The surface this binder covers on V-type ATP synthase subunit F, from the TACK group, is largely nonpolar. A helix rich in small side chains lies beside hydrophobic strand residues, and the loops around them offer exposed backbone and positive charges. A 72-residue minibinder lays two helices across this patch.

Target sequence: MVNYMKIVAMGSQDFVAGLKLAGVSEGYVVHDPQDADAKLSTLIKRTDVTLILIEERYAIEISNFYDKYLKLKQPIVAIIPTGRVKEGVRDYMSELIKRTIGVEVVVK

Starting binder sequence: SSKLSKKYLKKLAKAGKKILKKARKILAEFAKKEAEGGDEKEAAEEFKAKLEKELKDPAAAFEKVLAEKEEQ

Predicted complex (target, then binder):
């Protein structure tokens, strides 16, 4: 079954423009994590979306991103490490990933 | 200052095509495995792991193009 295998991109204007030009099914330009969260909550209810590609800088700012989106089996939400994310923010992202295994670890 | 040049857009599209090519290949493999009647939970976890592994390099290439704009 290959019907309804849409790939959706979500992120900054440049990210969406690049993926739309590359042939992604739908693109959603977002301006802040609240906007991204609202659009994700609608997209995950669609049965015709298989994969959502979201730019890292928006994903890392959404509360409970793992429980809401990353743990889903359909659609798969994948974080694309684009945009300008500083090392301190990437350390926060590492902590967010550690929470995905159900254990909160205090790192130094 | 906010204009997107043709050269920049072509680089973005080329990097984006690498991401989509990998993603579509993996989705096609996953769809075939689902049709064969595998364990749905195990298949989804395998799919996520493969996506993470295979998209890492194309995503890094995409980021390099984005970073080039900031240098201009």
């Amino acid at each position: 079954m290959v019907n309804y295998m849409k790939i959706v991109a979500m992120g900054s204007q440049d990210f969406v423009a690049g993926l739309k030009l590359a042939g992604v099914s739908e693109g959603y330009v977002v301006h802040d994590p609240q906007d991204a969260d609202a659009k994700l909550s609608t997209l995950i209810k669609r049965t015709d979306v298989t994969l959502i590609l979201i730019e890292e800088r928006y994903a890392i700012e959404i509360s409970n991103f793992y429980d809401k989106y990353l743990k889903l089996k359909q659609p798969i939400v994948a974080i694309i490490p684009t945009g300008r994310v500083k090392e301190g923010v990437r350390d926060y992202m590492s902590e967010l990933i550690k929470r995905t295994i159900g254990v909160e670890v205090v790192v130094k | 200052s906010s204009k997107l040049s043709k050269k920049y857009l072509k680089k973005l599209a080329k990097a984006g095509k690498k991401i989509l090519k990998k993603a579509r290949k993996i989705l096609a493999e996953f769809a075939k495995k689902e049709a064969e009647g595998g364990d749905e939970k195990e298949a989804a976890e395998e799919f996520k792991a493969k996506l993470e592994k295979e998209l890492k390099d194309p995503a890094a290439a995409f980021e390099k193009v984005l970073a080039e704009k900031e240098e201009q």

The binder's first helix follows the target from Asp14 to Val24 and reaches target Met5 and Ile7. Its second runs back past target Lys73 and Ile76 to the loop spanning Pro81 to Arg84. All structures and binding changes described here are computed predictions, with no laboratory measurement behind them. Each variant mutates the best design so far, and its mutations are carried forward only if it is predicted to do better.

The first variant combines p.Leu20Phe and p.Lys48Met. Binder Leu20 rests on target Ile7, Ala22, Gly23 and Val24, while binder Lys48 lies against target Ile76 and hydrogen-bonds to the backbone of Leu70, Lys71 and Leu72. The pair is predicted to impair binding. Phenylalanine keeps the same neighbors, but methionine cannot donate those hydrogen bonds, a plausible source of the loss.

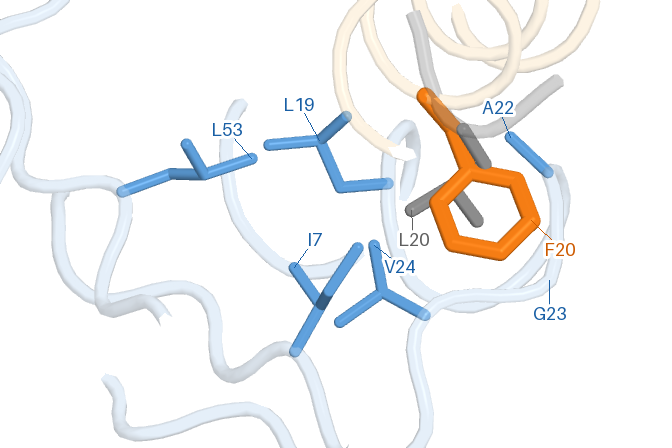
The p.Leu20Phe site by target Ile7, Ala22 and Val24, with the old side chain gray, the new one orange and target residues blue. These views use one predicted model apiece and draw its polar contacts as dashes; the text follows the consensus of the predictions, so the two can differ.

Next come p.Ala23Val, where the alanine grazes target Ile7 and Leu51, and p.Phe47Trp, where the phenylalanine meets target Ile76. The variant is computed to be unfavorable. Valine fits more closely against its neighbors and tryptophan retains Ile76, so the local contacts do not explain the result. Elsewhere, binder Lys48 loses its bond to target Lys71.

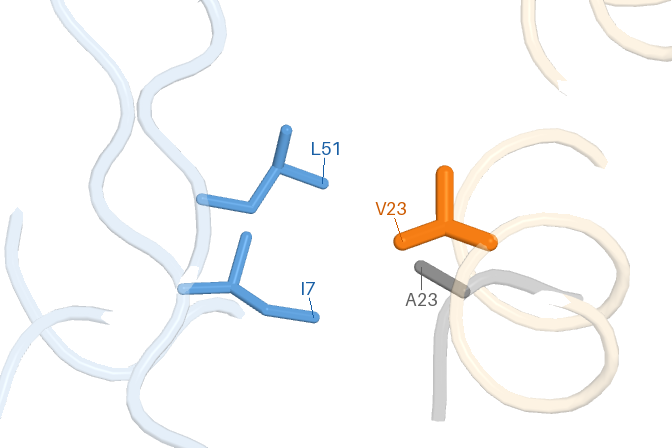
The p.Ala23Val mutation beside target Ile7 and Leu51.

Near the binder's amino terminus, p.Leu4Gln replaces a loop residue that brushes target Asp14, and p.Leu12Lys a helical one seated on target Asp14 and Gly18. Together they are expected to reduce affinity sharply. No reliable bound arrangement emerges. The bare helical surface at a glycine may suit leucine better than a charged side chain, though the mutations are not tested separately.

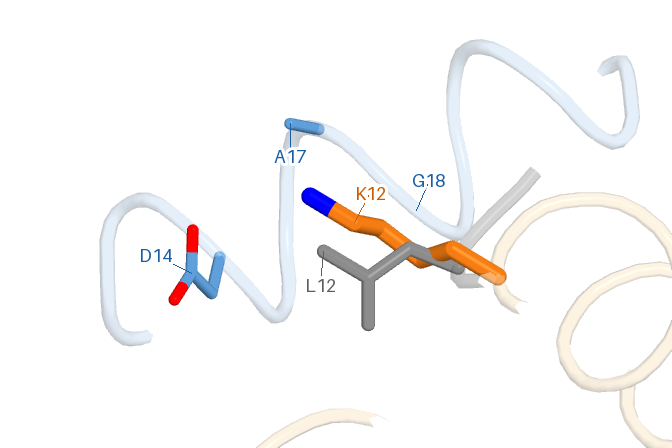
The p.Leu12Lys mutation facing target Asp14, Ala17 and Gly18.

At the other end, p.Lys69Ser and p.Glu70Ile replace residues that form salt bridges with target Asp14 and Arg84, respectively. This is computed to be strongly unfavorable. Serine makes no lasting contact, while isoleucine still leans on Arg84. The charge pairing disappears, although that alone need not account for so large a drop.

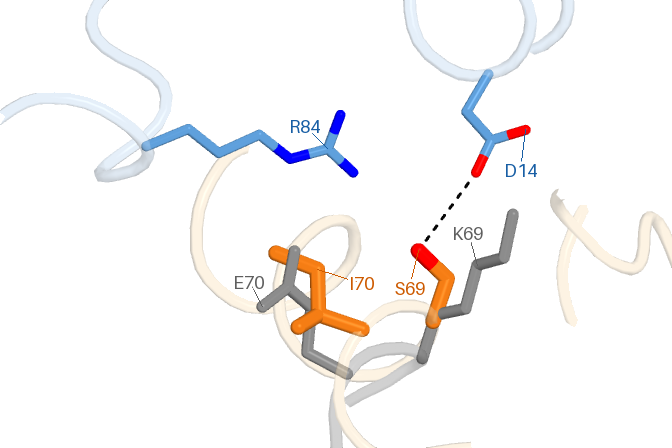
The p.Glu70Ile and p.Lys69Ser mutations with target Asp14 and Arg84.

Another variant joins p.Arg24Glu, p.Lys48Gln and p.Glu63Lys. The arginine bonds to the target backbone at Gly23, the lysine does so from Leu70 to Leu72, and the glutamate touches target Thr82. Predicted binding is essentially unchanged, so the starting design stays. Binder Glu24 only skims target Ile7, but Lys63 adds target Gly83 and Gln48 finds the backbone of target Val77, perhaps compensating. The salt bridges to target Asp14 and Arg84 vanish here too, suggesting that they are dispensable.

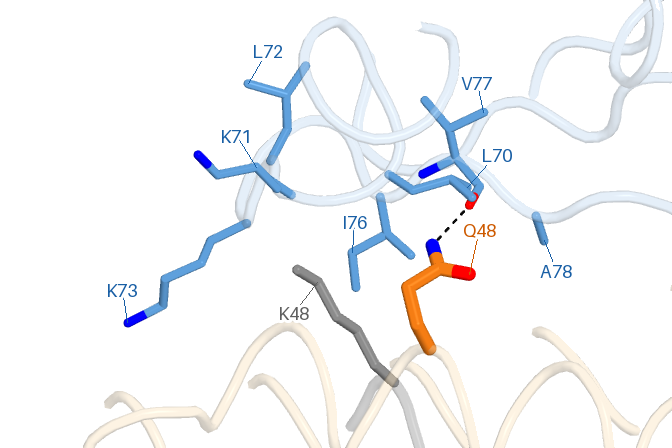
The p.Lys48Gln mutation near target Leu70 to Lys73, Ile76 and Val77.

The same backbone-binding lysine changes in p.Lys48Glu, accompanied by p.Ala31Phe over target Met5 and p.Glu63Gln over target Thr82. Affinity is expected to fall. Phenylalanine keeps Met5, glutamine adds target Pro81, and the new glutamate pairs with target Lys73. An exposed salt bridge may be a poor exchange for hydrogen bonds to backbone carbonyls, which a carboxylate cannot supply.

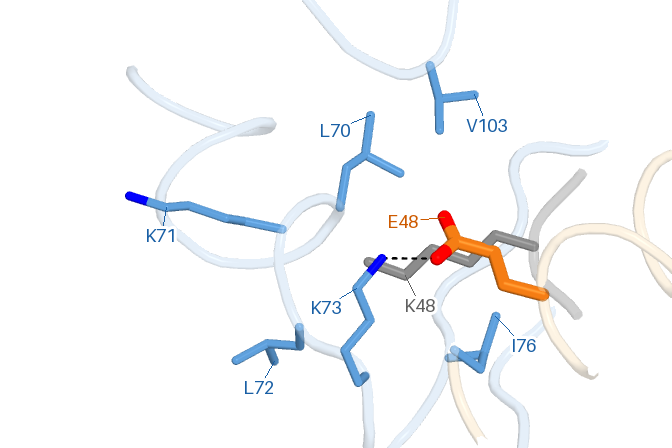
The p.Lys48Glu mutation with target Leu70 to Lys73 and Ile76.

In p.Ala13Met and p.Lys69Leu, the outgoing alanine touches target Leu21 and the lysine pairs with target Asp14. The combination is predicted to impair binding. Methionine gains no new partner, and leucine lies against Asp14, where a nonpolar group could hinder hydration of the carboxylate without offsetting its charge.

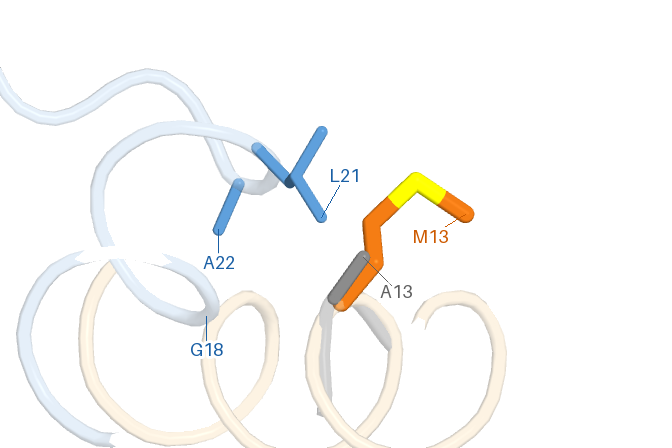
The p.Ala13Met mutation opposite target Gly18, Leu21 and Ala22.

Binder Leu27 nestles among target Met5, Ile7, Thr50 and Leu51. Here p.Leu27Gly is paired with p.Lys48Trp, at the lysine that holds the target backbone. The result is computed to be highly unfavorable. Glycine scarcely reaches Met5, and tryptophan lies on target Ile76, Ile97 and Thr100 without the former hydrogen bonds. Lost nonpolar burial, lost polar anchoring and glycine's weak helix propensity could all contribute.

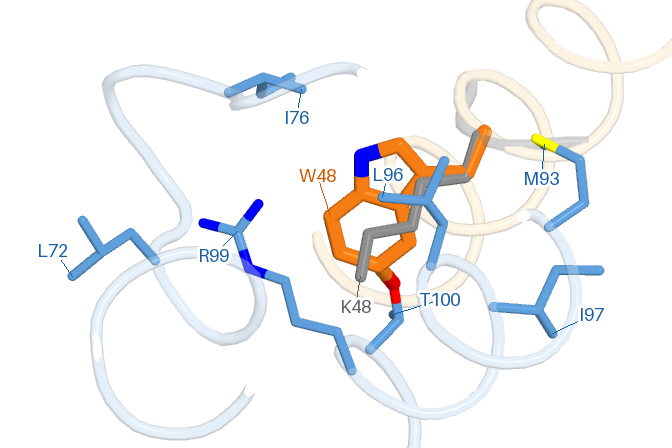
The p.Lys48Trp mutation near target Ile76, Ile97 and Thr100, with the earlier binder superposed on the variant's pose.

With p.Leu27Phe, that same cluster receives an aromatic ring, alongside p.Ala13Val at target Leu21 and p.Leu66Ala at target Thr82. The variant is expected to reduce affinity greatly, and its placement is too uncertain for contacts to be read. The ring may fit poorly where leucine sits, but either companion mutation could also be responsible.

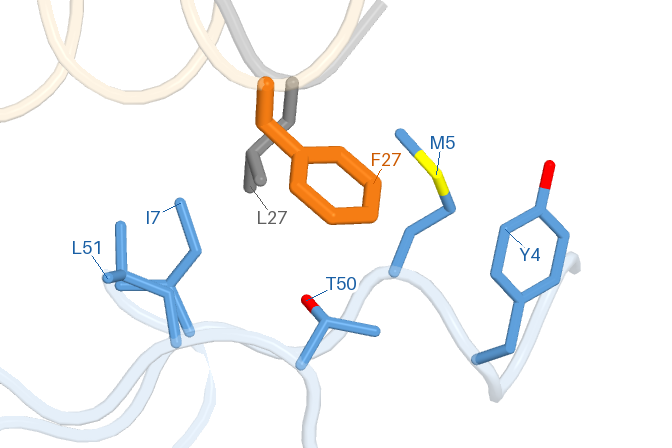
The p.Leu27Phe mutation among target Met5, Ile7, Thr50 and Leu51.

The mutations p.Phe30Met and p.Ala67Leu alter positions with no persistent target contact, while p.Glu70Asp shortens the acid paired with target Arg84. They are predicted to improve binding, and this variant becomes the best design so far. Methionine reaches target Ile76, leucine covers target Gly83, and aspartate preserves the salt bridge. Broader nonpolar coverage is a likely reason, even as binder Lys69 releases target Asp14.

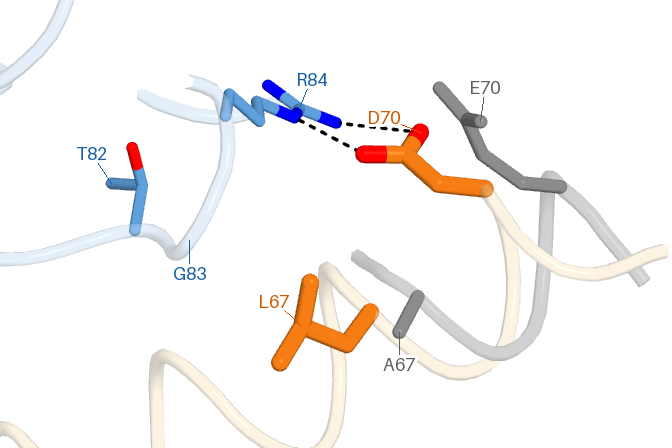
The p.Glu70Asp and p.Ala67Leu mutations along target Thr82, Gly83 and Arg84.

On this background, p.Leu12Phe changes the contact with target Asp14 and Gly18, p.Leu20Ala trims the leucine between target Ile7 and Val24, and p.Asp70Leu replaces the partner of target Arg84. The set is predicted to impair binding severely. The binder has no dependable position, possibly because crowding at one site coincides with a cavity at another.

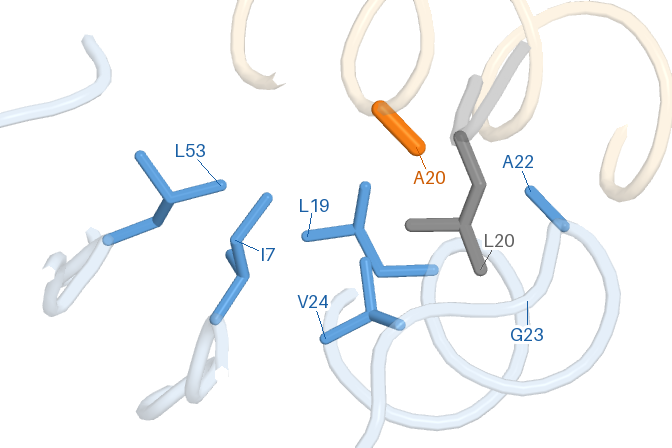
The p.Leu20Ala mutation by target Ile7, Ala22, Gly23 and Val24.

The leucine on target Ile7 and Ala22 to Val24 next undergoes p.Leu20Ile. With it come p.Phe47Ala, at a ring now without steady target contact, and p.Ala59Ser, at the fringe of target Ile80 and Pro81. The variant is computed to be favorable and is carried forward. Isoleucine keeps most of leucine's neighbors, alanine grazes target Ile76, and serine settles on Pro81. Binder Glu45 also pairs with target Lys73. Removing the ring may let the second helix seat better, but no mutation can be credited alone.

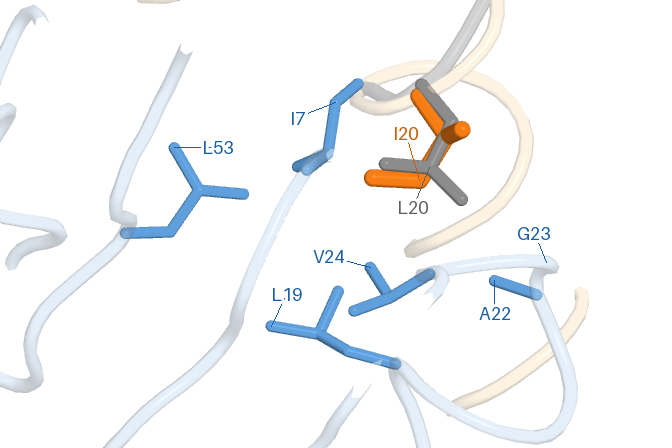
The p.Leu20Ile mutation by target Ile7, Ala22 and Val24.

The following variant carries p.Arg24Leu, p.Leu27Gln and p.Glu63Ala. The arginine touches target Ile7 and bonds to Gly23, and the leucine occupies the cluster around target Met5. The glutamate now spans target Pro81 to Gly83 and pairs with Arg90. A large reduction in affinity is expected, with no trustworthy pose. Burying a polar amide at binder position 27 is one plausible cost, and removing polar links at the others is another.

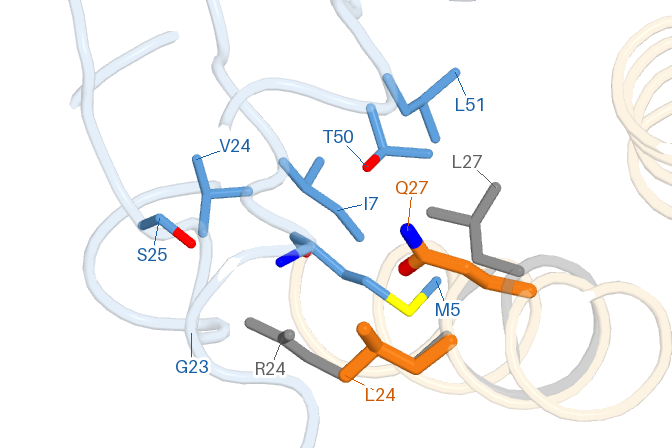
The p.Leu27Gln and p.Arg24Leu mutations overlaid on the earlier pose, near target Met5, Ile7, Gly23 and Leu51.

Light contacts change in p.Gly16Asn, beside target Leu19 and Ala22, and p.Lys41Asp, beside target Lys73. The pair is computed to be strongly unfavorable. Asparagine meets Leu19 and aspartate forms a salt bridge with Lys73, yet binder Lys17 leaves target Ala22 and binder Leu67 leaves target Gly83. A polar side chain wedged into the space above glycine may disturb the wider fit.

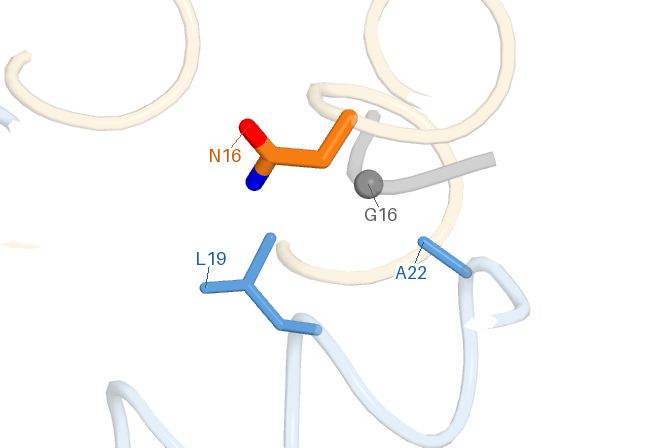
The p.Gly16Asn mutation facing target Leu19 and Ala22.

Along the target helix, p.Leu9Glu replaces the binder residue covering Leu21, and p.Phe62Trp the one covering Phe15 and Leu19. These are predicted to impair binding markedly. Tryptophan extends to target Gly18 and Thr82, but glutamate hardly reaches Leu21. Uncovering that leucine may outweigh the added contact, or the larger ring may itself strain the interface.

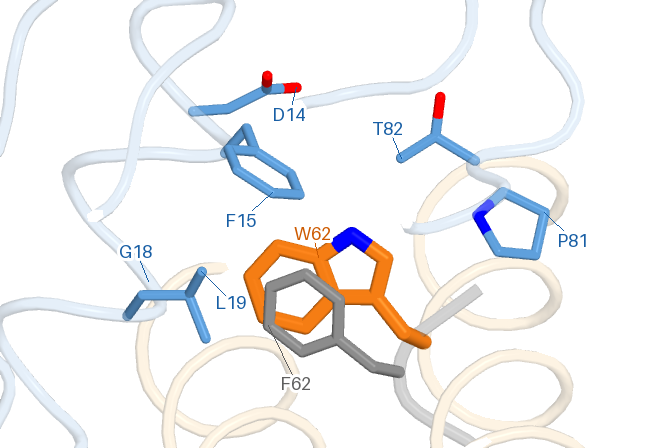
The p.Phe62Trp mutation among target Phe15, Gly18, Leu19 and Thr82.

Next, p.Glu34Leu changes a residue with no stable target partner, and p.Ala44Val one that touches target Lys73. They are expected to enhance affinity, and both are retained. The leucine still makes no steady contact, whereas valine spans target Lys73 and Ile76, and binder Met30 regains its hold on Ile76, which had lapsed. Tighter enclosure of that isoleucine is a reasonable explanation.

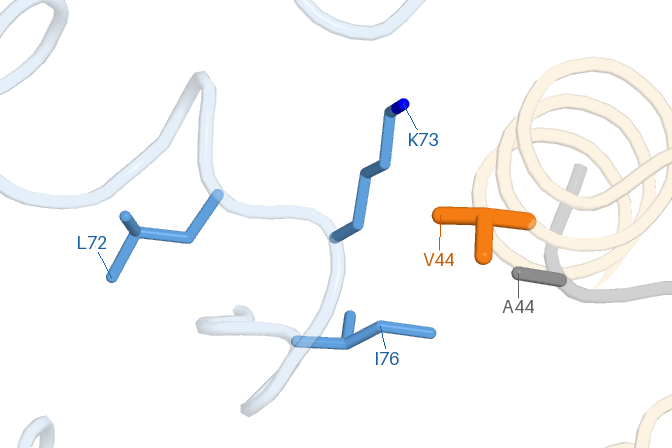
The p.Ala44Val mutation beside target Leu72, Lys73 and Ile76.

In p.Ser2Leu and p.Lys48Asn, the serine makes a backbone hydrogen bond with target Gln13, and the lysine binds the backbone of target Leu70 and Leu72. The variant is computed to be very unfavorable. The binder shifts, with leucine disengaged and asparagine bonded to target Tyr4, and binder Tyr8 loses its bond to target Asp14. Asparagine may be too short to reach the backbone that lysine or glutamine can engage.

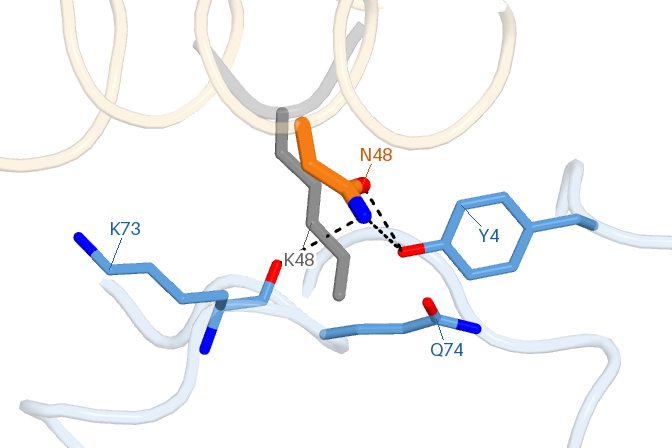
The p.Lys48Asn mutation near target Tyr4, Lys73 and Gln74, with the earlier binder superposed on the variant's pose.

The mutation p.Glu63Gln returns, at a glutamate touching target Thr82 and bonded to the Gly83 backbone, together with p.Lys69His, at a lysine now without a steady partner. This is predicted to improve binding and becomes the best design so far. Glutamine keeps Thr82, histidine stays free, and binder Ile20 recovers contact with target Ala22. The contacts offer no clear explanation. The same glutamine appeared earlier in an unfavorable variant, a reminder that an outcome belongs to the whole combination.

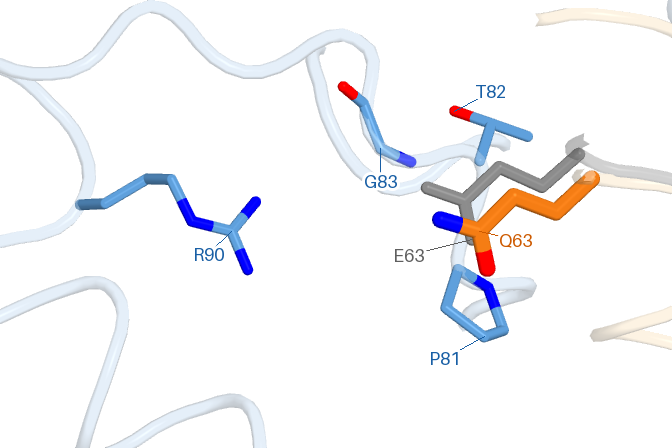
The p.Glu63Gln mutation with target Pro81, Thr82, Gly83 and Arg90.

With p.Lys3Ile and p.Leu67Ile, the binder exchanges a lysine near the like-charged target Arg84 and a leucine resting on target Gly83. The effect is computed to be neutral, and neither is adopted. Binder Ile67 keeps the Gly83 contact, while Ile3 finds no lasting partner. Any repulsion relieved at this loop position is probably small.

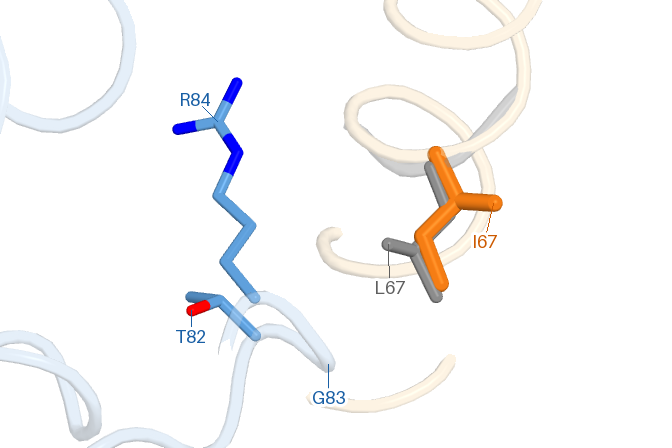
The p.Leu67Ile mutation along target Thr82, Gly83 and Arg84.

The best design overall carries p.Leu20Ile, p.Phe30Met, p.Glu34Leu, p.Ala44Val, p.Phe47Ala, p.Ala59Ser, p.Glu63Gln, p.Ala67Leu, p.Lys69His and p.Glu70Asp. Its interface is modelled with confidence, and it is predicted to bind far better than the starting design.

Final binder sequence: SSKLSKKYLKKLAKAGKKIIKKARKILAEMAKKLAEGGDEKEAVEEAKAKLEKELKDPSAAFQKVLLEHDEQ

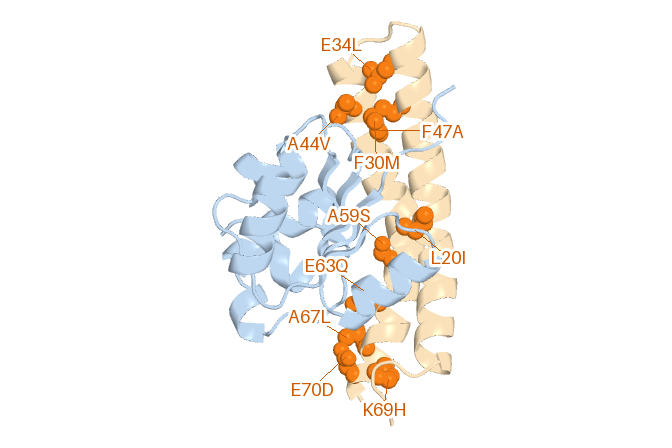
The whole final complex, with the target pale blue, the binder pale orange and side chains that differ from the start as orange spheres.

The predictions favor a binder that covers this target with moderately sized nonpolar side chains, though each preference is inferred from combined mutations. On the binder's first helix, Leu9 and Leu12 cover the target helix, isoleucine or leucine at position 20 meets target Val24, and Leu27 fills the cluster around target Met5 and Ile7. Binder Met30 and Val44 enclose target Ile76, binder Phe62 covers target Phe15 and Leu19, and leucine or isoleucine at position 67 suits target Gly83.

Among polar groups, the predictions favor a long hydrogen-bond donor at binder position 48, lysine or possibly glutamine, directed at the target backbone. Glutamine at 63 and an acid at 70 suit the target loop bearing Thr82 and Arg84. They disfavor variants that put charged or polar groups at binder positions 9, 12, 16 or 27, hollow out 20 or 27, or add aromatic bulk to sites already filled. An extra salt bridge or contact appears to help only when the surrounding fit survives.